The starting design is a 116-residue nanobody (VHH) that sits against a patch of helix and loop on a Brevibacterium metalloprotease, possibly a single domain of the enzyme. All structures and outcomes here come from computer prediction, not from an assay.

Target sequence: MTERPAEGFGRLLVERSGGIGGMLLVWEVDIDASTRRDDLGPRIAELPWSDSRQSDDGPQTTGADRFAYLIESRFGRVRFGESQMPSEWKQLVDDVREVVEPQRRQPG

Starting design: QLQLVESGGGLVQAGGSLRLSCTASGSGYPMGWFRQGPGKEREFVAFINSKGDFTYYADSVKGRFTISRDNAKNTLYLQMNSLKSEDTAVYYCAAFDFGIRRFSVWGKGTRVTVSS

Modelled complex:
């Protein structure tokens, strides 16, 4: 299957795992069609996607963390436990949650 | 404080080319070009991230304009080819401020006039 050309800022996906029953919440934004394009776009194009890969590829949690986040865009993919998420990523997640409502996904 | 100074504007015939420059007093900013034509609101033209490895263009200039940067010189460029009369405008460079999450630092602009 031929990949489609990547254009624009693209889509931004945020998943939160670790909810009751293993519930997954998913926020997805088409940045290029969003009213927040001019703020979200430059931010995701600048965020340190490669620096966030210094940890393992899987969820990074401490013993007290119940939630883990996966953040994915055309620029890369990062994972954080809730207590290990850097502030710039927390701000991004918070802003995404203001833009769209999450979708629930089945456990497992 | 970050300061931006545009240069390179002028009069050019339709179909011609022009390169704009923007010298910044600091580095590390995502940057953009915007323009304001006669009687029009300011509009987005092009964006480049701080590393210079991602660019994004308004549909009206795709394939004709190229944004680039030289981070050693703190300079942003806009190469404008195949110019049309509708490209006549004052062109502004701008820097994106992560703290307030918007383009917040602007140059004074450089005028481009495209004659037919």
């Amino acid at each position: 299957m031929t990949e489609r050309p990547a254009e624009g800022f693209g889509r931004l996906l945020v998943e939160r795992s670790g909810g009751i029953g293993g519930m997954l919440l998913v926020w997805e934004v088409d940045i290029d069609a969003s009213t927040r394009r001019d703020d979200l776009g430059p931010r995701i194009a600048e965020l340190p996607w490669s620096d966030s890969r210094q940890s393992d590829d899987g969820p990074q949690t401490t013993g007290a963390d119940r939630f883990a986040y996966l953040i994915e865009s055309r620029f890369g993919r990062v994972r954080f436990g809730e207590s290990q998420m850097p502030s710039e990523w927390k701000q991004l997640v918070d802003d995404v949650r203001e833009v769209v409502e999450p979708q629930r996904r089945q456990p497992g | 404080q970050l300061q931006l100074v545009e240069s390179g504007g002028g009069l050019v015939q339709a179909g011609g080319s022009l390169r704009l420059s923007c010298t910044a007093s600091g580095s590390g900013y995502p940057m953009g070009w915007f323009r304001q034509g006669p009687g029009k609101e300011r509009e987005f033209v092009a964006f480049i991230n701080s590393k210079g490895d991602f660019t994004y263009y308004a549909d009206s200039v795709k394939g004709r304009f190229t944004i680039s940067r030289d981070n050693a010189k703190n300079t942003l460029y806009l190469q404008m080819n195949s110019l049309k009369s509708e490209d006549t405008a004052v062109y502004y460079c701008a820097a994106f401020d992560f703290g307030i999450r918007r383009f917040s630092v602007w140059g004074k602009g450089t005028r481009v006039t495209v004659s037919s």

Residues are numbered sequentially along each chain, not by an antibody scheme. The binder's Pro30, Phe47, Asn49, Ser50, Phe96, Phe98 and Phe103 gather around the target helix that bears Pro42, Arg43, Ala45 and Glu46. Nearby, the binder's Phe54 and Tyr56 cover the target's Gly8 and Phe9 loop, while its Arg101 forms a salt bridge with target Asp95.

The first candidate combines the swaps F54S and F98L, and it underperforms the start in silico. The binder's Phe54 lies against target Gly8, Phe9, Ala45, Arg74 and Phe75, whereas serine reaches only Phe75. Leu98 keeps the old contacts with target Arg43 and Glu46. Elsewhere, binder Thr55 gains a backbone hydrogen bond to target Gly8, and binder Phe96 loses target Asp39. Lost aromatic packing is a plausible cause, although this pair alone cannot establish it.

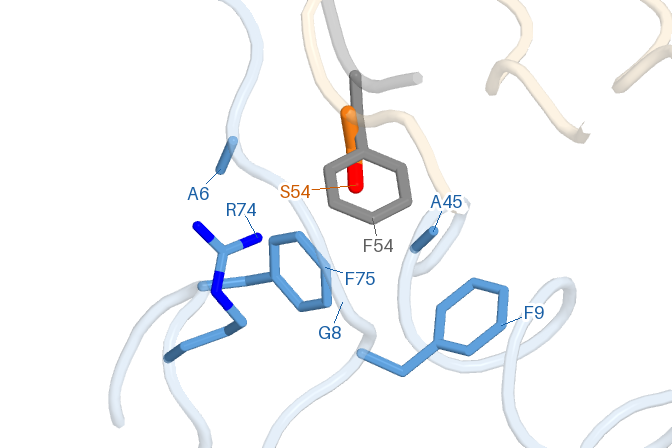
F54S beside target Phe9, Ala45, Arg74 and Phe75, with the old side chain gray, the new one orange and target residues blue. Here and below, any dashes link polar atoms that lie close in one sampled model; the text follows the consensus of the predictions, so the two can differ.

With S50R and Y56F, the modelled interaction gets weaker than in the start. The binder's Ser50 hydrogen-bonds to target Glu46 through both backbone and side chain, and Tyr56 rests against target Gly8, Phe9 and Arg37. Arginine may be too long for serine's place, and phenylalanine lacks tyrosine's hydroxyl, but the variant cannot be placed reliably enough to check either idea.

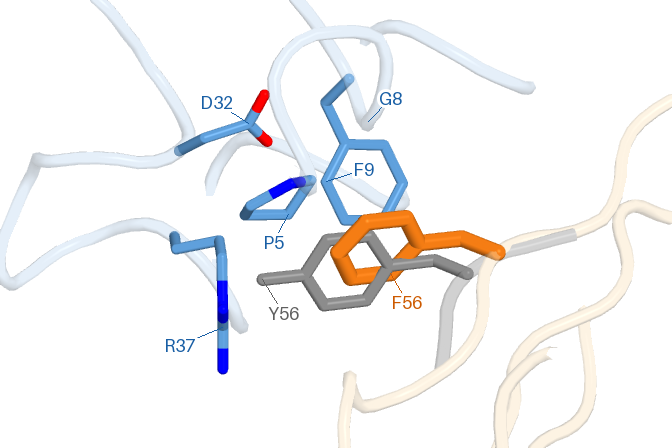
Y56F among target Gly8, Phe9, Asp32 and Arg37.

F98Q alone leaves predicted binding about the same, and the start is retained. Phenylalanine touches both Arg43 and Glu46 on the target helix, while glutamine keeps just Glu46. An aromatic ring therefore seems dispensable at this position.

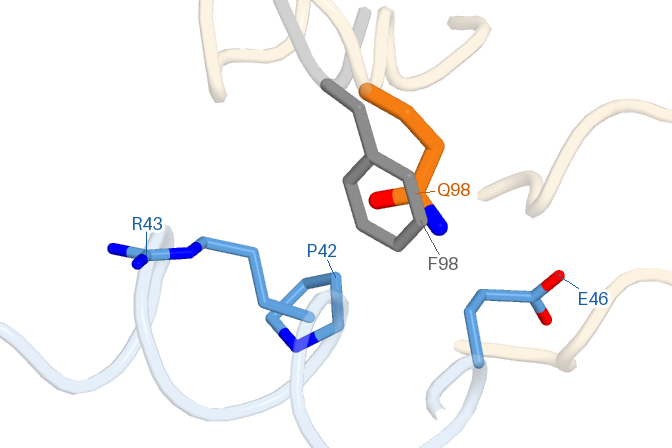
F98Q next to target Pro42, Arg43 and Glu46.

Pairing F47Y with F98G has a strongly negative predicted effect. The binder's Phe47 sits on a nonpolar patch formed by target Phe9, Pro42 and Ala45, where an added hydroxyl could be costly to bury. Glycine removes the side chain that met target Arg43 and Glu46, and it may loosen the binder's loop. No dependable arrangement emerges, so either swap could be responsible.

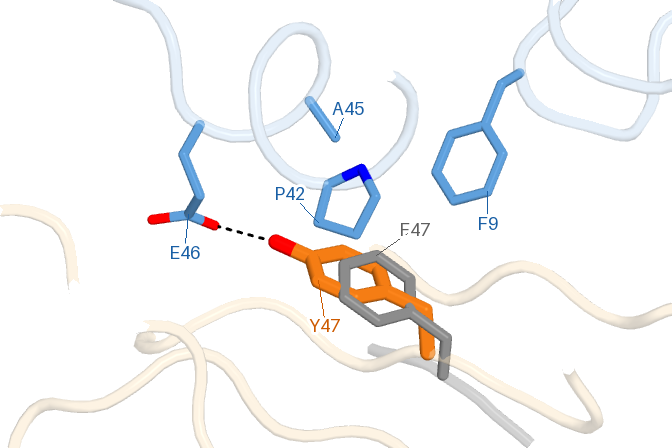
F47Y with target Phe9, Pro42 and Ala45.

The swap K51S makes no appreciable difference in silico and is not kept. Neither lysine nor serine holds a lasting contact with the target, even though the neighbouring binder residue, Ser50, does. Being next to an interface residue in sequence need not put a side chain in the interface.

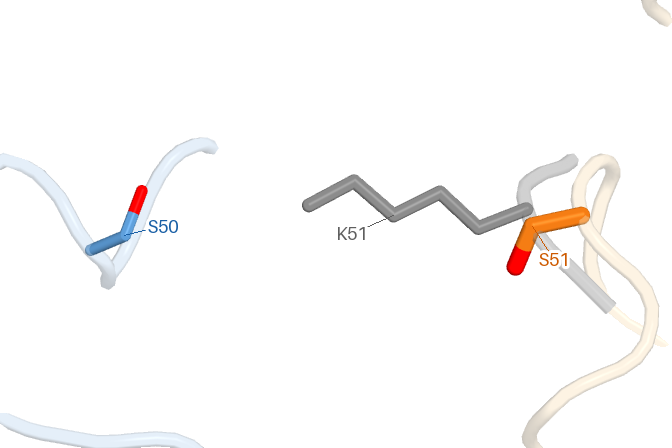
K51S shown with the target's own Ser50.

A candidate carrying Y56V and F96E is predicted to bind far more weakly than the start, and its position on the target is uncertain. Valine offers less surface than tyrosine to target Gly8, Phe9 and Arg37. The binder's Phe96 lies across target Asp39, Pro42 and Arg43, so glutamate would trade a broad ring for a negative charge near an aspartate. Both changes may contribute.

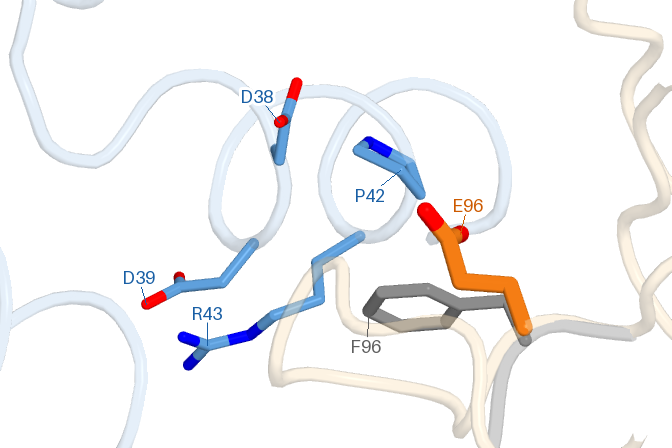
F96E, laid onto the earlier design's pose, near target Asp38, Asp39, Pro42 and Arg43.

Together, G28K and F47Y are expected to hurt binding. The binder's Gly28 has no persistent target contact, while F47Y again brings a hydroxyl toward target Phe9, Pro42 and Ala45. The new contacts cannot be read with confidence. Suspicion falls on Tyr47 because both candidates containing it lose ground, but replacing a glycine can also alter a loop's shape.

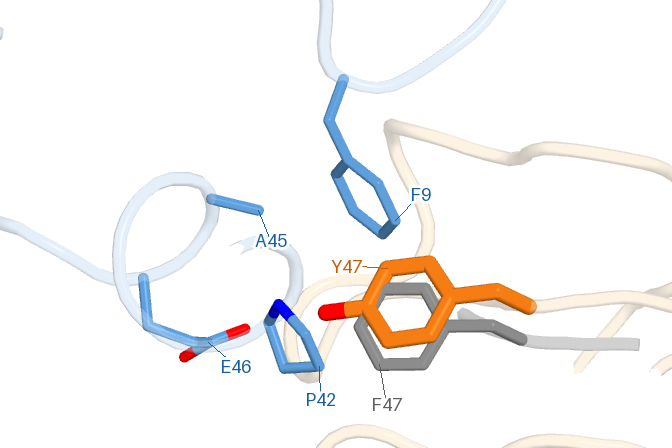
F47Y facing target Phe9, Pro42, Ala45 and Glu46.

On its own, F98L outperforms the start in silico, and this candidate becomes the best design so far. Leucine meets the same target residues as phenylalanine, Arg43 and Glu46, so the contacts do not explain the gain. A smaller, branched side chain may simply settle more easily against the helix. The result also points to F54S as the harmful swap in the first candidate.

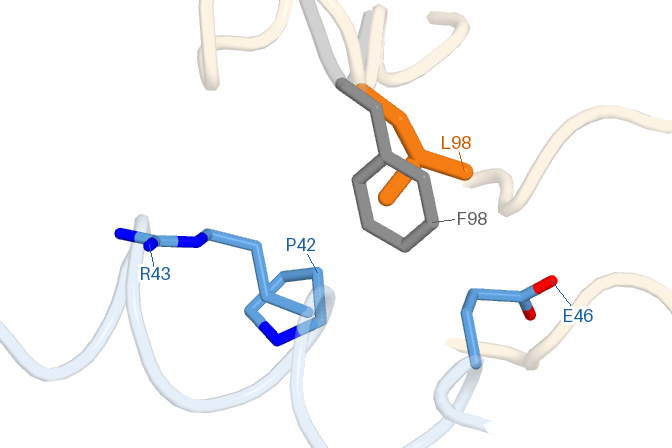
F98L alongside target Pro42, Arg43 and Glu46.

Adding S50G and F103N to the Leu98 design makes the modelled interaction much weaker, with no trustworthy placement. Glycine lacks the hydroxyl that Ser50 offers target Glu46, and asparagine is a small, polar substitute for the ring that rests on target Pro42. The two possible losses cannot be separated here.

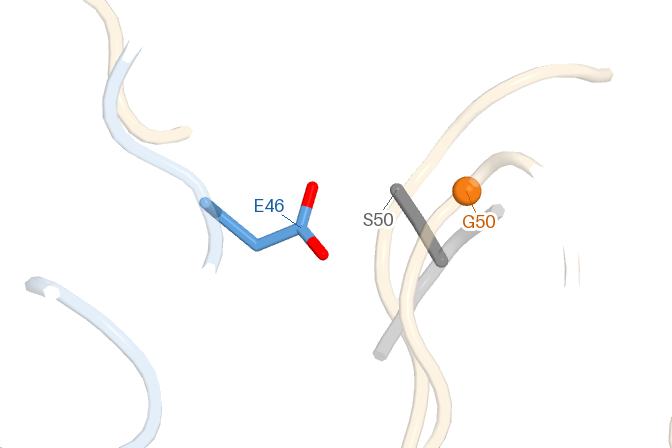
S50G opposite target Glu46.

The Y56W candidate underperforms the best design so far by a wide margin in silico. In that design, Tyr56 contacts target Gly8, Phe9 and Arg37 and also hydrogen-bonds to Arg37. Tryptophan keeps the packing and extends it to target Glu7, exchanging the Arg37 hydrogen bond for one to the Glu7 backbone. These contacts hardly account for so large a drop, though the bulkier ring may fit awkwardly.

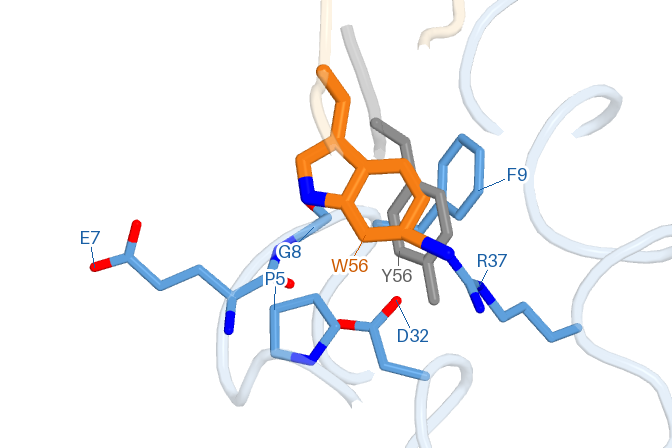
Y56W amid target Glu7, Gly8, Phe9 and Arg37.

For F54Y, the predicted effect is large and negative. The binder's Phe54 nestles among target Gly8, Phe9, Ala45, Arg74 and Phe75, whereas the tyrosine variant finds no well-defined seat. Since the only difference is a hydroxyl, the site probably lacks either room or a hydrogen-bonding partner at the ring's tip.

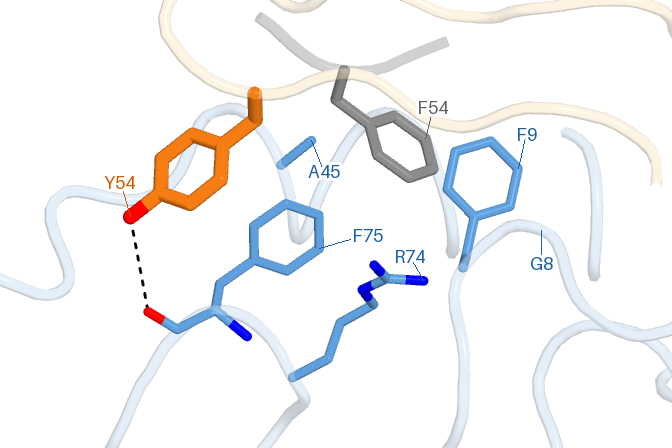
F54Y surrounded by target Gly8, Phe9, Ala45, Arg74 and Phe75.

With F103Y, the nanobody is predicted to bind more tightly, and Tyr103 joins Leu98 in the best design so far. Phenylalanine rests on target Pro42, while tyrosine only grazes Pro42 and Asp38. Binder Tyr56 gains contact with target Asp32 but loses its hydrogen bond to Arg37, and binder Asn49 loses its bond to the target's Ala45 backbone. This mixed picture gives no clear reason for the gain, although a hydroxyl may suit the polar surroundings of Asp38.

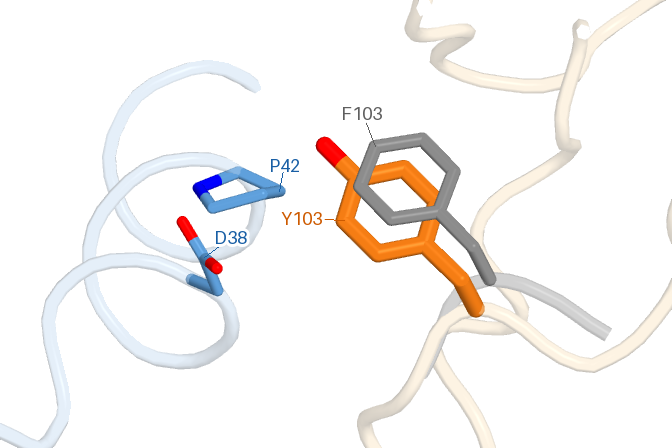
F103Y near target Asp38 and Pro42.

Combining L98Y and Y103H is expected to hurt binding badly, and the complex is no longer modelled with confidence. Tyrosine returns a large ring to leucine's place beside target Arg43 and Glu46, while histidine offers a smaller, more polar ring to target Asp38 and Pro42. Either could disturb the fit, and neither is kept.

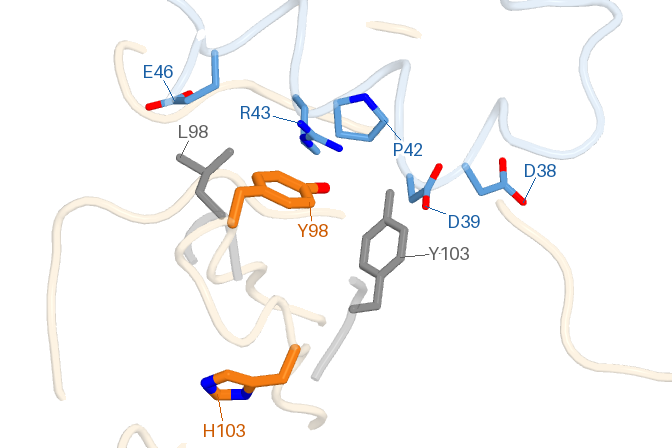
L98Y and Y103H with target Asp38, Pro42, Arg43 and Glu46.

The modelled interaction gets far weaker with N49Y. In the best design so far, Asn49 just brushes target Ala45 and Glu46, and the tyrosine variant has no reliable placement. Light contact need not mean spare room: a large ring here probably crowds the target helix.

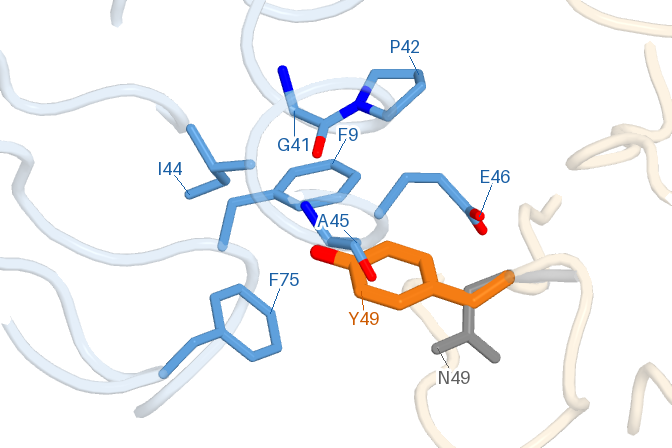
N49Y, laid onto the earlier design's pose, by target Phe9, Pro42, Ala45 and Glu46.

At the same position, N49S is roughly neutral in silico, so asparagine stays. Serine keeps a faint contact with target Glu46 but not Ala45, and binder Phe54 also loses touch with Ala45. Taken with the tyrosine result, this suggests that small size matters more here than the amide group.

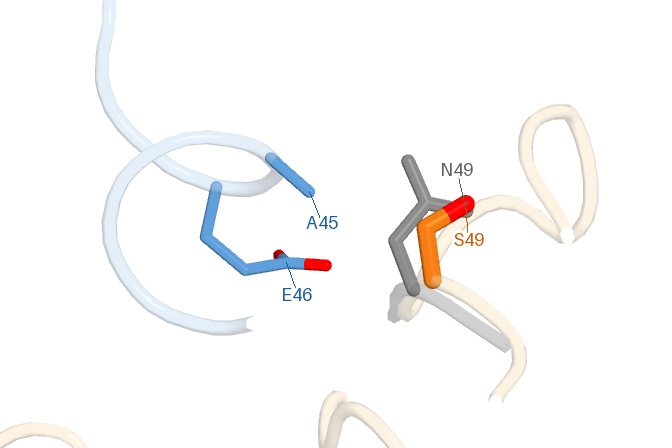
N49S beside target Ala45 and Glu46.

The candidate with F54W and R101E is predicted to bind much more weakly, and its contacts are uncertain. The binder's Arg101 lies against target Arg43, despite their like charges, while hydrogen-bonding to target Gln91 and pairing with Asp95. Glutamate might relieve the repulsion from Arg43, but it would forfeit the salt bridge and face another acid. Tryptophan, meanwhile, may overfill the site by target Phe9 and Phe75.

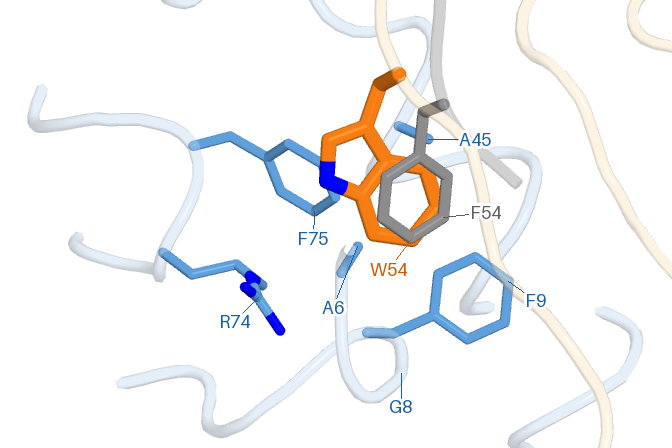
F54W among target Phe9, Ala45, Arg74 and Phe75.

Making Y56N and L98R together has a positive predicted effect, and both are carried forward with Tyr103. Asn56 gives up tyrosine's contact with target Arg37, stays against Gly8 and Phe9, and hydrogen-bonds to Asp32. Arg98 drops leucine's contact with target Arg43, keeps Glu46, and reaches Glu88 to form a salt bridge. In addition, binder Phe34 and Tyr103 settle against target Asp38, and binder Phe44 against target Arg37. Better pairing with the target's acids is a reasonable explanation, but neither swap can be credited alone.

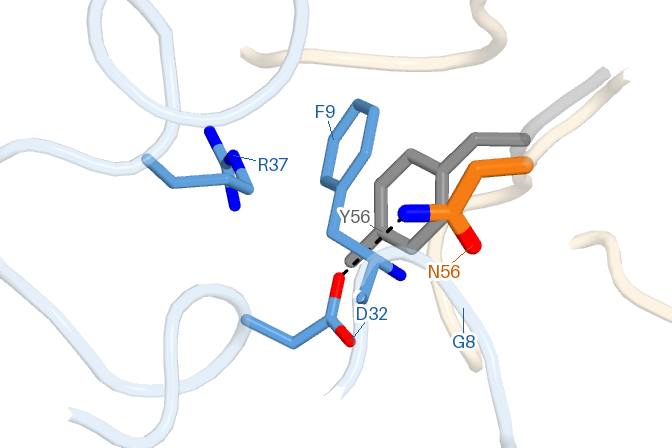
Y56N with target Gly8, Phe9, Asp32 and Arg37.

In this new background, F54Y severely underperforms in silico. The binder's Phe54 now contacts target Phe9, Arg74 and Phe75, and adding the hydroxyl again leaves the complex without a convincing arrangement. The same result in two backgrounds strengthens the inference that this site prefers an unsubstituted ring.

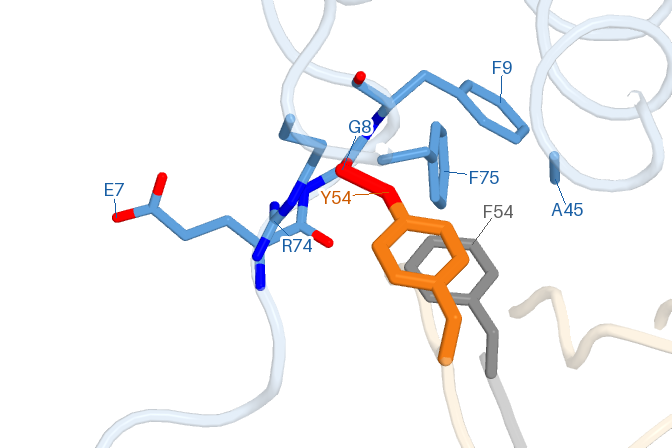
F54Y next to target Phe9, Arg74 and Phe75.

The best design overall carries Y56N, F98R and F103Y. It is predicted to bind far more tightly than the start, and its interface is modelled with confidence.

Final design: QLQLVESGGGLVQAGGSLRLSCTASGSGYPMGWFRQGPGKEREFVAFINSKGDFTNYADSVKGRFTISRDNAKNTLYLQMNSLKSEDTAVYYCAAFDRGIRRYSVWGKGTRVTVSS

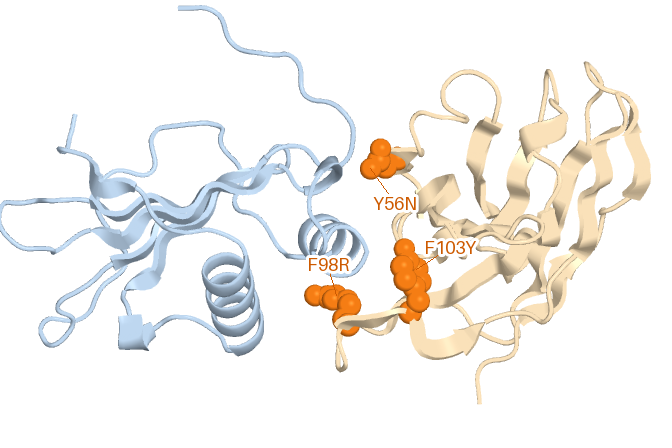
The whole final complex, with the target pale blue, the binder pale orange and the side chains that differ from the start as orange spheres.

Against this target, the predictions favor a nonpolar centre with polar partners around it. The clearest preference is for phenylalanine at binder position 54, against target Phe9, Arg74 and Phe75. Binder Phe47 and Phe96 cover the surface around target Pro42, Ser50 hydrogen-bonds to target Glu46, and Arg101 pairs with target Asp95. These appear worth keeping, although they were changed only in paired swaps.

Around that centre, the predictions favor tyrosine at binder position 103, near target Asp38 and Pro42, and a small residue such as asparagine or serine at 49. Position 98 is adaptable: leucine improves on phenylalanine, and arginine reaching target Glu88 does better still when accompanied by Asn56 bonding to target Asp32. The swaps most clearly to avoid add bulk where the fit seems close: tyrosine at 49 or 54, and tryptophan at 56. Shrinking Phe54 to serine also looks unfavorable, as, less certainly, do a hydroxyl at 47 and an acid at 96 or 101.